# Designing a minibinder for Mini-ribonuclease 3

The target is Mini-ribonuclease 3 from Pumilibacter.

Target sequence: MICENVNAFNSVTLAYIGDAVFSLYVRTRIALSAQYRTAELNSRVNKYVKATAQSAMLEKISALLTEEEADVVRRGRNCHTPAKAKNTGLMDYKRATALEALFGWLYLKGDTERLERLEALCMEAIQ

Starting binder: SEEEEIARLAERFEEAESAAKKQADKMIEKGGRPSGKDVEELRRLFREFPEAVKAWAKAKLEYMRRRRESQ

Folding the sequences together gives this model.
Amino acid sequence: MICENVNAFNSVTLAYIGDAVFSLYVRTRIALSAQYRTAELNSRVNKYVKATAQSAMLEKISALLTEEEADVVRRGRNCHTPAKAKNTGLMDYKRATALEALFGWLYLKGDTERLERLEALCMEAIQ
Amino acid sequence: SEEEEIARLAERFEEAESAAKKQADKMIEKGGRPSGKDVEELRRLFREFPEAVKAWAKAKLEYMRRRRESQ
């Protein structure tokens, strides 16, 4: 457990942590995988961390979420969005932010096993 | 001050994240199966990240609690 009162953080802060957590997870999975023989960094990492991919990941795992996890996602979708997001796929941006908030929440809670399971399912859901 | 300490703790975990990211990206750019040396270095860099996040999170929550009580 990293933090006892994780629900005190707003969704933007949770997404800030979750962005880092998932980015490192993806990079580590790719870096350690014997399946990857060609060094195409941008193509492989971006496939999983771009907003449209994360939006699709959230959709695929939604039925697996506990009530508490679904509450975190709902709050993340409803937080304020930057003006730039209003001009480029707002729904995808909000859903990606919600997914990142969920990952940050699980990470700060210390639910490492749950977090890793959901991260793995998310990567599998994209091709 | 508390604000300066929170900022230093955020810099610490951002540095840990950046170092681990750079090592992973180097390994990805090399391609092929990673060497044992590269795997050990990646693991060493990842040991700092959770501790840095924990320190930052504790300081941030305590700061927010104290501000609420002083008002």
């Amino acid at each position: 457990m990293i933090c006892e009162n994780v629900n005190a953080f707003n969704s933007v802060t949770l997404a800030y942590i979750g962005d880092a957590v998932f980015s490192l997870y993806v990079r580590t999975r790719i870096a350690l995988s014997a399946q990857y023989r060609t060094a195409e960094l941008n193509s492989r990492v971006n496939k999983y961390v771009k907003a449209t991919a994360q939006s699709a990941m959230l959709e695929k795992i939604s039925a697996l979420l506990t009530e508490e996890e679904a509450d975190v996602v709902r709050r993340g979708r409803n937080c304020h969005t930057p003006a730039k997001a209003k001009n480029t796929g707002l729904m995808d941006y909000k859903r990606a932010t919600a997914l990142e908030a969920l990952f940050g929440w699980l990470y700060l809670k210390g639910d490492t096993e749950r977090l890793e399971r959901l991260e793995a399912l998310c990567m599998e859901a994209i091709q | 001050s508390e604000e300066e300490e929170i900022a230093r703790l955020a810099e610490r975990f951002e540095e840990a994240e950046s170092a681990a990211k750079k090592q992973a990206d180097k390994m990805i750019e090399k391609g092929g199966r990673p060497s044992g040396k590269d795997v050990e270095e990646l693991r060493r860099l990842f040991r700092e990240f959770p501790e840095a996040v924990k320190a930052w999170a504790k300081a941030k929550l305590e700061y927010m609690r104290r501000r609420r009580e002083s008002q």

All structures and binding outcomes here are computed predictions, not experimental measurements.

## Round 1: Asp25Glu

Q: If the starting binder, our first template, carried Asp25Glu, would it bind more strongly?

A: No, predicted binding weakens greatly. Asp25, in the binder's first helix, forms a salt bridge with target Arg27 and rests against Leu41. Glutamate loses the bridge and only grazes Leu41 and Asn42, while binder Ile28 and Pro34 also lose contacts. The charge is unchanged, so length probably matters.

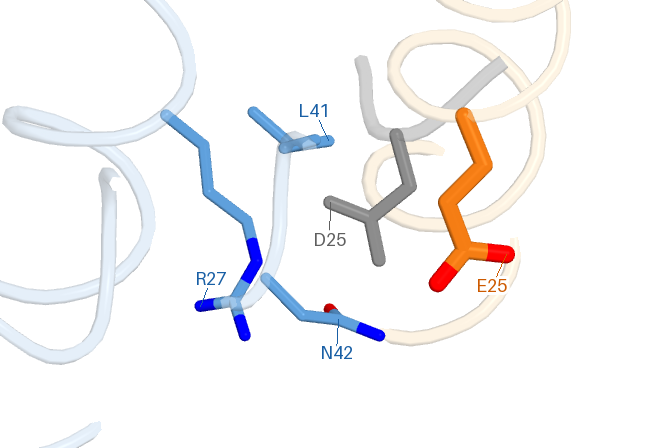
Asp25Glu near target Arg27, Leu41 and Asn42, with the old side chain gray, the new one orange and target residues blue. Throughout, dashed lines are the polar contacts of just the one model drawn; a bond that most other predictions lack is treated as absent in the text.

## Round 2: Trp56Gly

Q: Would Trp56Gly make a stronger or a weaker candidate?

A: Far weaker, the prediction suggests. Trp56, in the second helix, covers target Phe9, Thr13 and Ile17, and without it no reliable binding arrangement emerges. Glycine removes a broad nonpolar surface and may also loosen the helix.

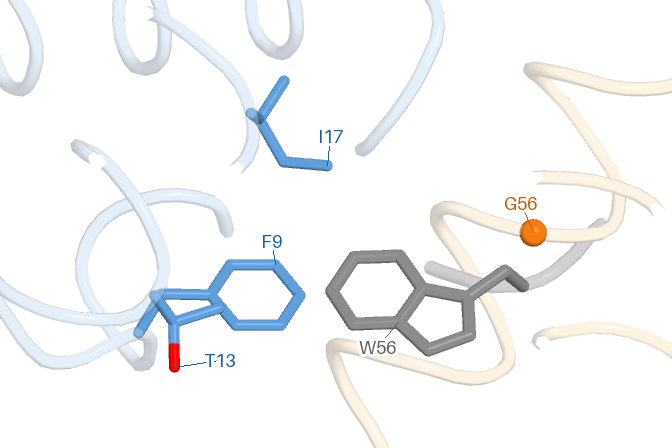
Trp56Gly overlaid on the template's pose, with target Phe9, Thr13 and Ile17.

## Round 3: Glu14Asp

Q: Is the Glu14Asp variant worse at binding than the template?

A: No, they are predicted to be comparable. Either acid at this first-helix position hydrogen-bonds to target Tyr16, so the shorter reach appears sufficient. The template keeps Glu14.

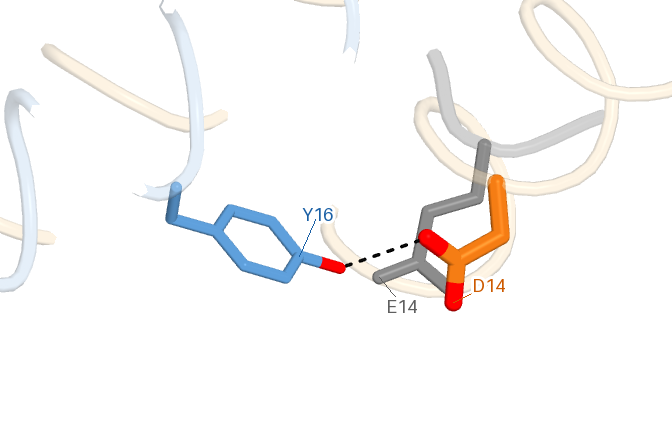
Glu14Asp beside target Tyr16.

## Round 4: Lys30Arg

Q: What is the likely effect of Lys30Arg?

A: No real change is expected. Lys30, in the first helix, has no lasting contact with the target, and arginine merely brushes target Thr38. Swapping positive side chains at the fringe seems to offer little, and Lys30 stays.

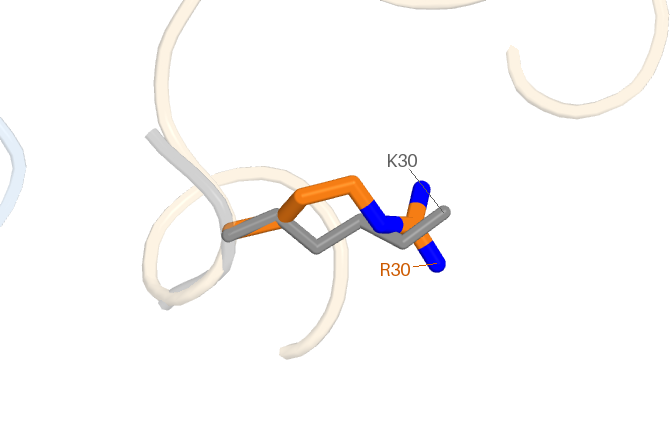
Lys30Arg, with no target residue close enough to draw.

## Round 5: Glu29Asp

Q: Should Glu29Asp go into the template?

A: It is optional, since predicted binding is unaffected, and Glu29 stays. This first-helix glutamate leans on target Leu41, whereas the shorter aspartate finds no steady partner. That contact appears dispensable.

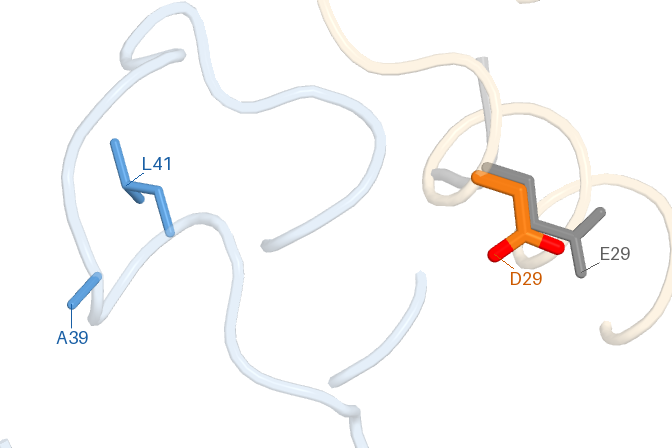
Glu29Asp near target Ala39 and Leu41.

## Round 6: Lys54Ala

Q: Would binding strengthen if the binder carried Lys54Ala?

A: No, predicted binding stays about the same. Lys54, in the second helix, touches target Ile2, and alanine touches Met1 instead. A long, charged side chain seems unnecessary beside the target's N-terminus. The template is unchanged.

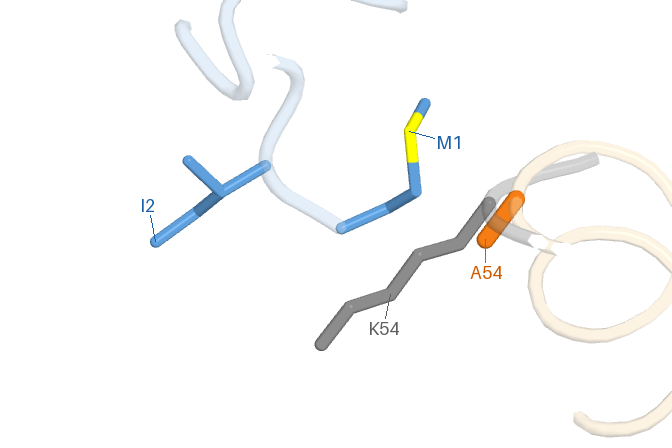
Lys54Ala near target Met1 and Ile2.

## Round 7: Phe49Leu

Q: Is Phe49Leu a stronger or a weaker candidate?

A: Neither; it is modelled as equivalent. Phe49, in the second helix, lies against target Leu24 and Tyr107. Leucine keeps only Leu24, suggesting that a smaller nonpolar group can serve here. Phe49 stays.

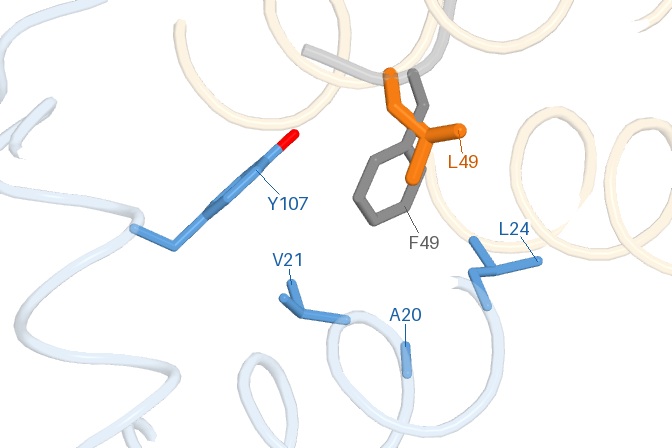
Phe49Leu among target Ala20, Val21, Leu24 and Tyr107.

## Round 8: Val53Thr

Q: Does the Val53Thr variant bind worse than the template?

A: No, it is predicted to bind better and becomes the new template. Val53, in the second helix, contacts target Tyr107. Threonine keeps that contact and adds Ile17. Elsewhere, binder Ala20 meets target Leu24, while binder Val39 leaves target Leu32.

Threonine has nearly valine's shape, with a hydroxyl replacing a methyl. No new hydrogen bond to the target appears, so the gain may reflect a subtle adjustment in fit.

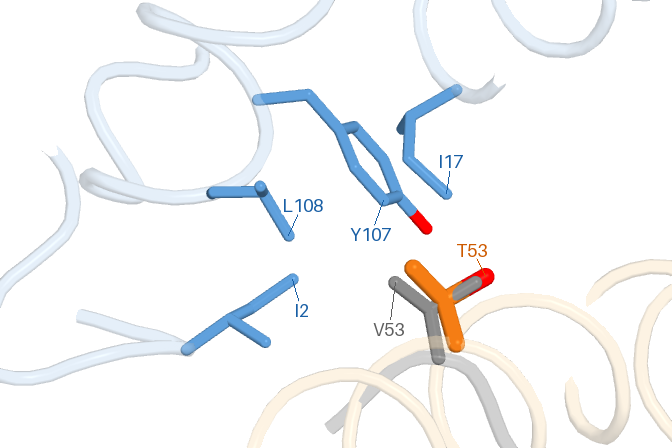
Val53Thr among target Ile2, Ile17, Tyr107 and Leu108.

## Round 9: Ile28Lys

Q: What is Ile28Lys likely to do?

A: A large loss in binding is predicted. Ile28, in the first helix, nestles among target Arg27, Ile30, Ala31 and Leu41. With lysine, the binder cannot be placed with any certainty. A positive charge probably suits neither this largely nonpolar patch nor the nearby arginine.

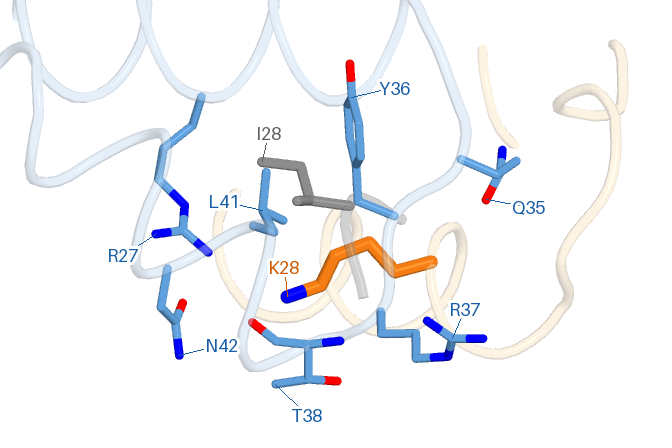
Ile28Lys with target residues including Arg27, Arg37 and Leu41.

## Round 10: Phe13Trp

Q: Should Phe13Trp be carried forward?

A: No, it lowers predicted binding. Both rings at this first-helix position contact target Tyr16, Ile17 and Ala20, though binder Asp25 loses its packing against target Arg27 in the variant. The larger ring gains no partners and may nudge the helix, but the local contacts do not explain the loss.

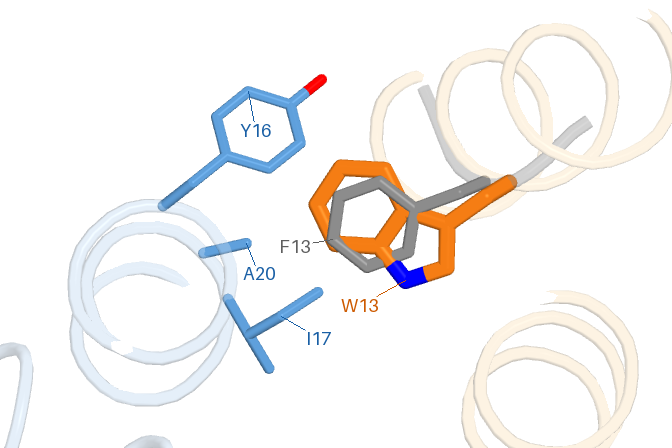
Phe13Trp against target Tyr16, Ile17 and Ala20.

## Round 11: Ala57Thr

Q: With Ala57Thr, would the binder hold the target more tightly?

A: Yes, predicted binding strengthens, and Thr57 joins Thr53 in the template. Ala57, in the second helix, touches target Phe9, and threonine reaches Leu108 as well. It may fill space that alanine leaves empty. That apparently outweighs binder Thr53 losing target Ile17, and binder Trp56 losing target Phe9 and Thr13.

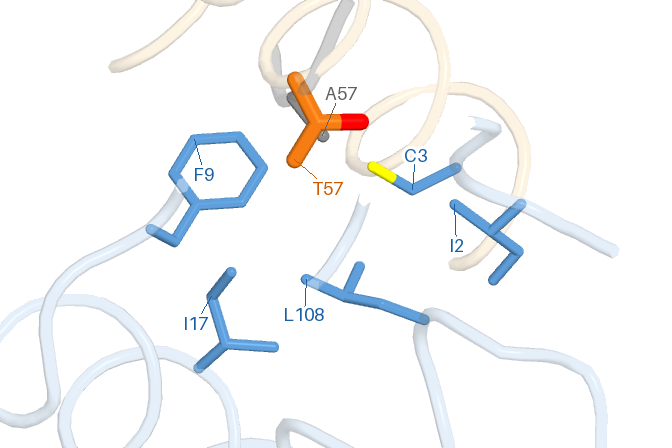
Ala57Thr with target residues including Phe9, Ile17 and Leu108.

## Round 12: Leu61Tyr

Q: Would Leu61Tyr give a stronger or a weaker candidate?

A: Neither, by prediction. Leu61, in the second helix, meets target Cys3, Asn5 and Phe9. Tyrosine hydrogen-bonds to Asn5 and contacts Ala8, but gives up Cys3 and Phe9. Even with contacts gained elsewhere, the trade seems even, and Leu61 stays.

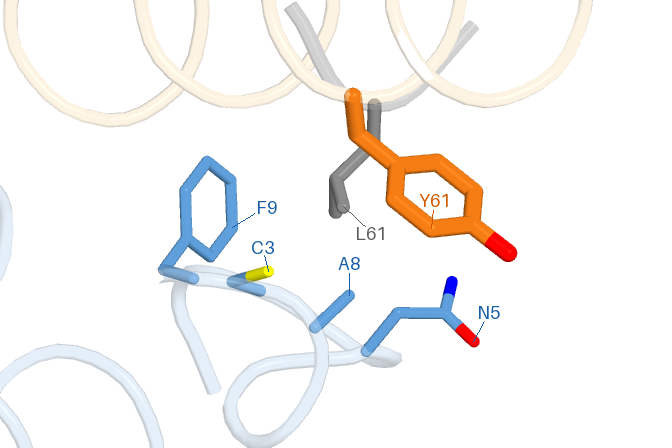
Leu61Tyr near target Cys3, Asn5, Ala8 and Phe9.

## Round 13: Arg65Glu

Q: Is Arg65Glu worse at binding than the template?

A: No, their computed binding is similar. Neither side chain, late in the second helix, engages the target steadily, which probably explains why reversing the charge matters so little. Arg65 stays.

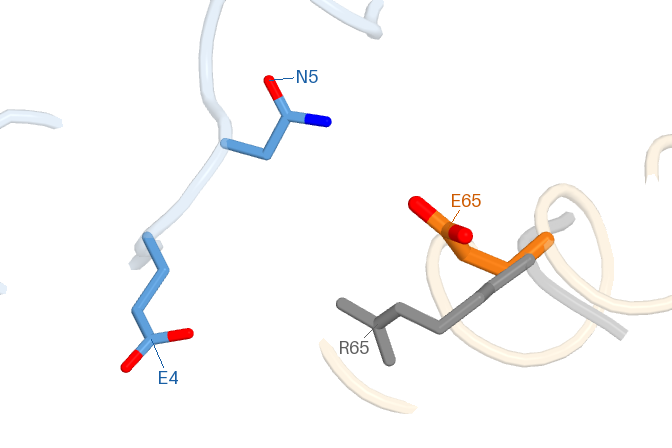
Arg65Glu near target Glu4 and Asn5.

## Round 14: Phe49Tyr

Q: What effect should we expect from Phe49Tyr?

A: The prediction is a steep loss in binding. In the current template, Phe49 sits among target Ala20, Val21, Leu24 and Tyr107, and tyrosine leaves no dependable model of the complex. Since leucine was tolerated earlier, the site seems to accept a smaller nonpolar group but not an added hydroxyl, which may be crowded or buried without a partner.

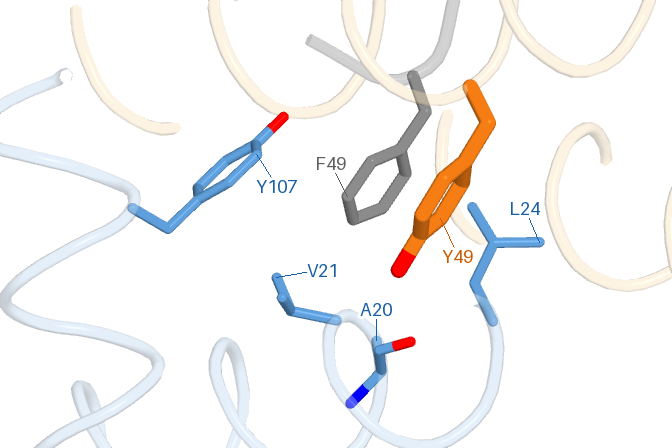
Phe49Tyr among target Ala20, Val21, Leu24 and Tyr107.

## Round 15: Thr53Trp

Q: Does Thr53Trp belong in the template?

A: No, it severely undermines predicted binding. Thr53 fits against target Tyr107, but with tryptophan the binder's position becomes uncertain. Valine and threonine both fit here, so the double ring is probably too bulky.

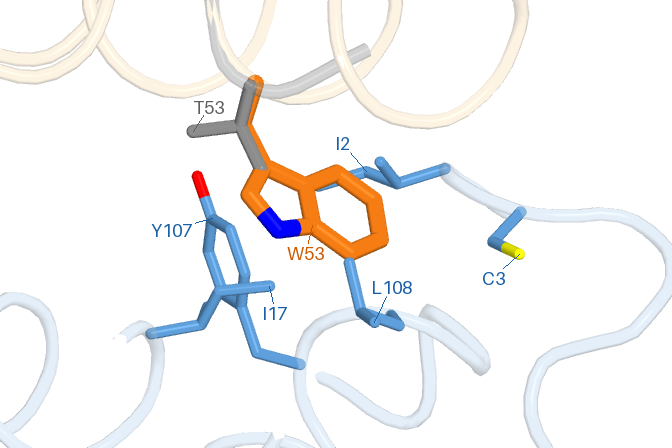
Thr53Trp overlaid on the template's pose, with target residues including Ile17, Tyr107 and Leu108.

## Round 16: Lys60Leu

Q: If the binder carried Lys60Leu, would binding get stronger?

A: No, it is expected to stay about level. Both side chains at this second-helix position lie against target Phe9. Lysine's hydrocarbon stem probably already supplies what leucine offers, and Lys60 stays.

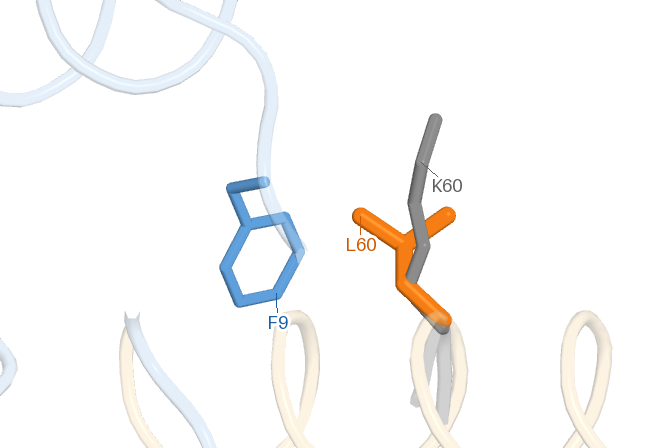
Lys60Leu beside target Phe9.

## Round 17: Asp25Tyr

Q: Is Asp25Tyr a stronger or a weaker candidate?

A: Much weaker, as modelled. Tyrosine hydrogen-bonds to target Arg27 and touches Leu41, but cannot form aspartate's salt bridge. Binder Ala20 and Ile28 also lose contacts. Together with the glutamate result, this suggests that the site needs both a negative charge and a short side chain.

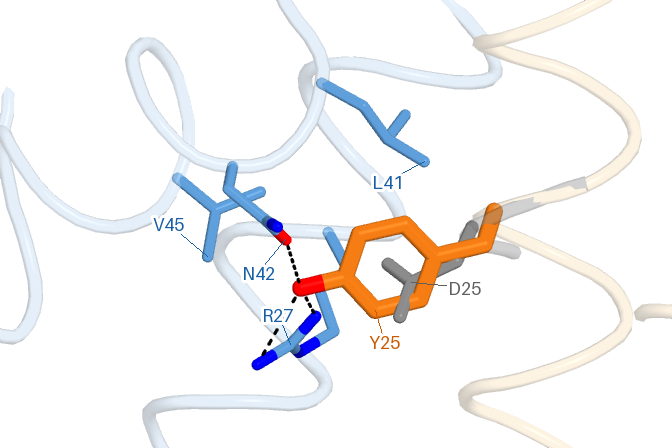
Asp25Tyr near target Arg27, Leu41, Asn42 and Val45.

## Round 18: Ala20Lys

Q: Does Ala20Lys bind worse than the template?

A: Yes, far worse in the prediction. Binder Ala20, in the first helix, sits against target Leu24. Lysine still touches Leu24, but the binder shifts and its Asp25 loses packing against target Arg27. A long, charged side chain probably cannot fit without displacing the helix.

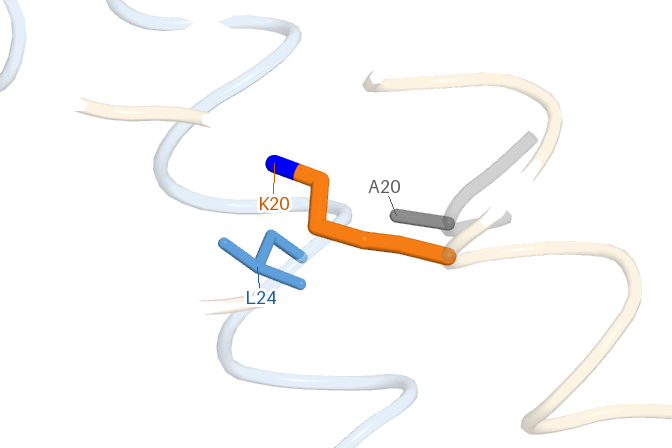
Ala20Lys against target Leu24.

## Round 19: Thr57Met

Q: What is the likely effect of Thr57Met?

A: Predicted binding hardly changes. Methionine keeps threonine's contacts with target Phe9 and Leu108 and adds Cys3, Thr13 and Ile17, while binder Lys60 loses Phe9. There seems to be room for a flexible side chain, but more contacts need not mean a better design. Thr57 stays.

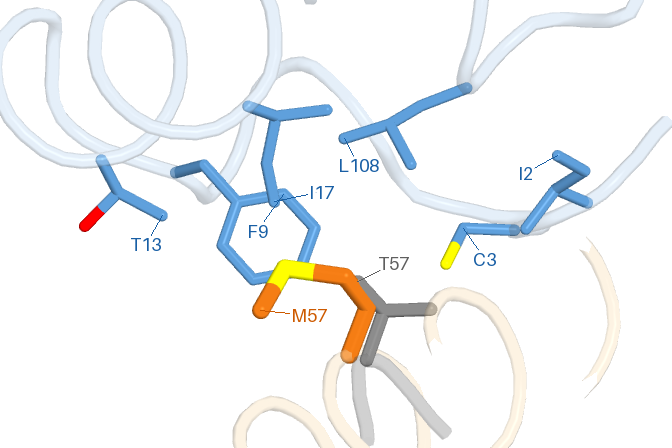
Thr57Met with target residues including Cys3, Phe9, Thr13, Ile17 and Leu108.

## What this target wants

The best design carries Val53Thr/Ala57Thr and is predicted to bind far better than the starting binder.

Final binder: SEEEEIARLAERFEEAESAAKKQADKMIEKGGRPSGKDVEELRRLFREFPEATKAWTKAKLEYMRRRRESQ

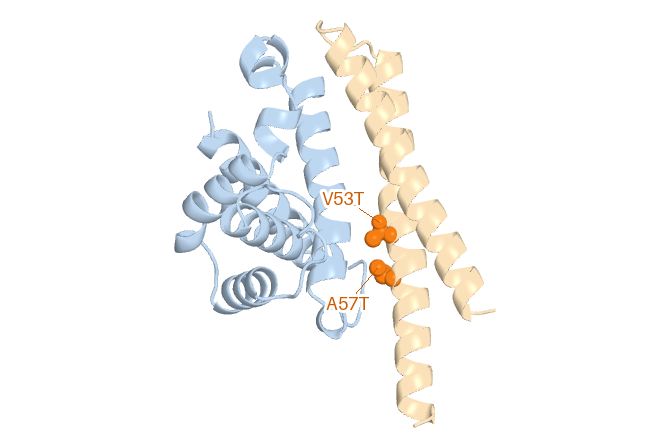
The final complex, with the target pale blue, the binder pale orange and the changed side chains as orange spheres.

On the binder's first helix, the predictions favor Phe13 against target Tyr16 and Ile17, a small Ala20 against Leu24, a short, acidic Asp25 paired with Arg27, and a nonpolar Ile28 beside Ile30 and Ala31.

On the second helix, they favor phenylalanine or leucine at position 49 against target Leu24, a compact Thr53 against Tyr107, and a broad Trp56 over Tyr16 and Ile17. Position 57 does well with threonine or methionine, both of which reach target Leu108. Binder positions 14, 29, 30, 54, 60, 61 and 65 tolerate the replacements tried without a clear gain.

The predictions argue against lysine at binder positions 20 and 28, longer side chains at 25, tryptophan at 13 and 53, tyrosine at 49, and glycine at 56. Overall, they favor keeping the salt bridge and the nonpolar core, and refining the fit with small side chains near target Tyr107 and Leu108.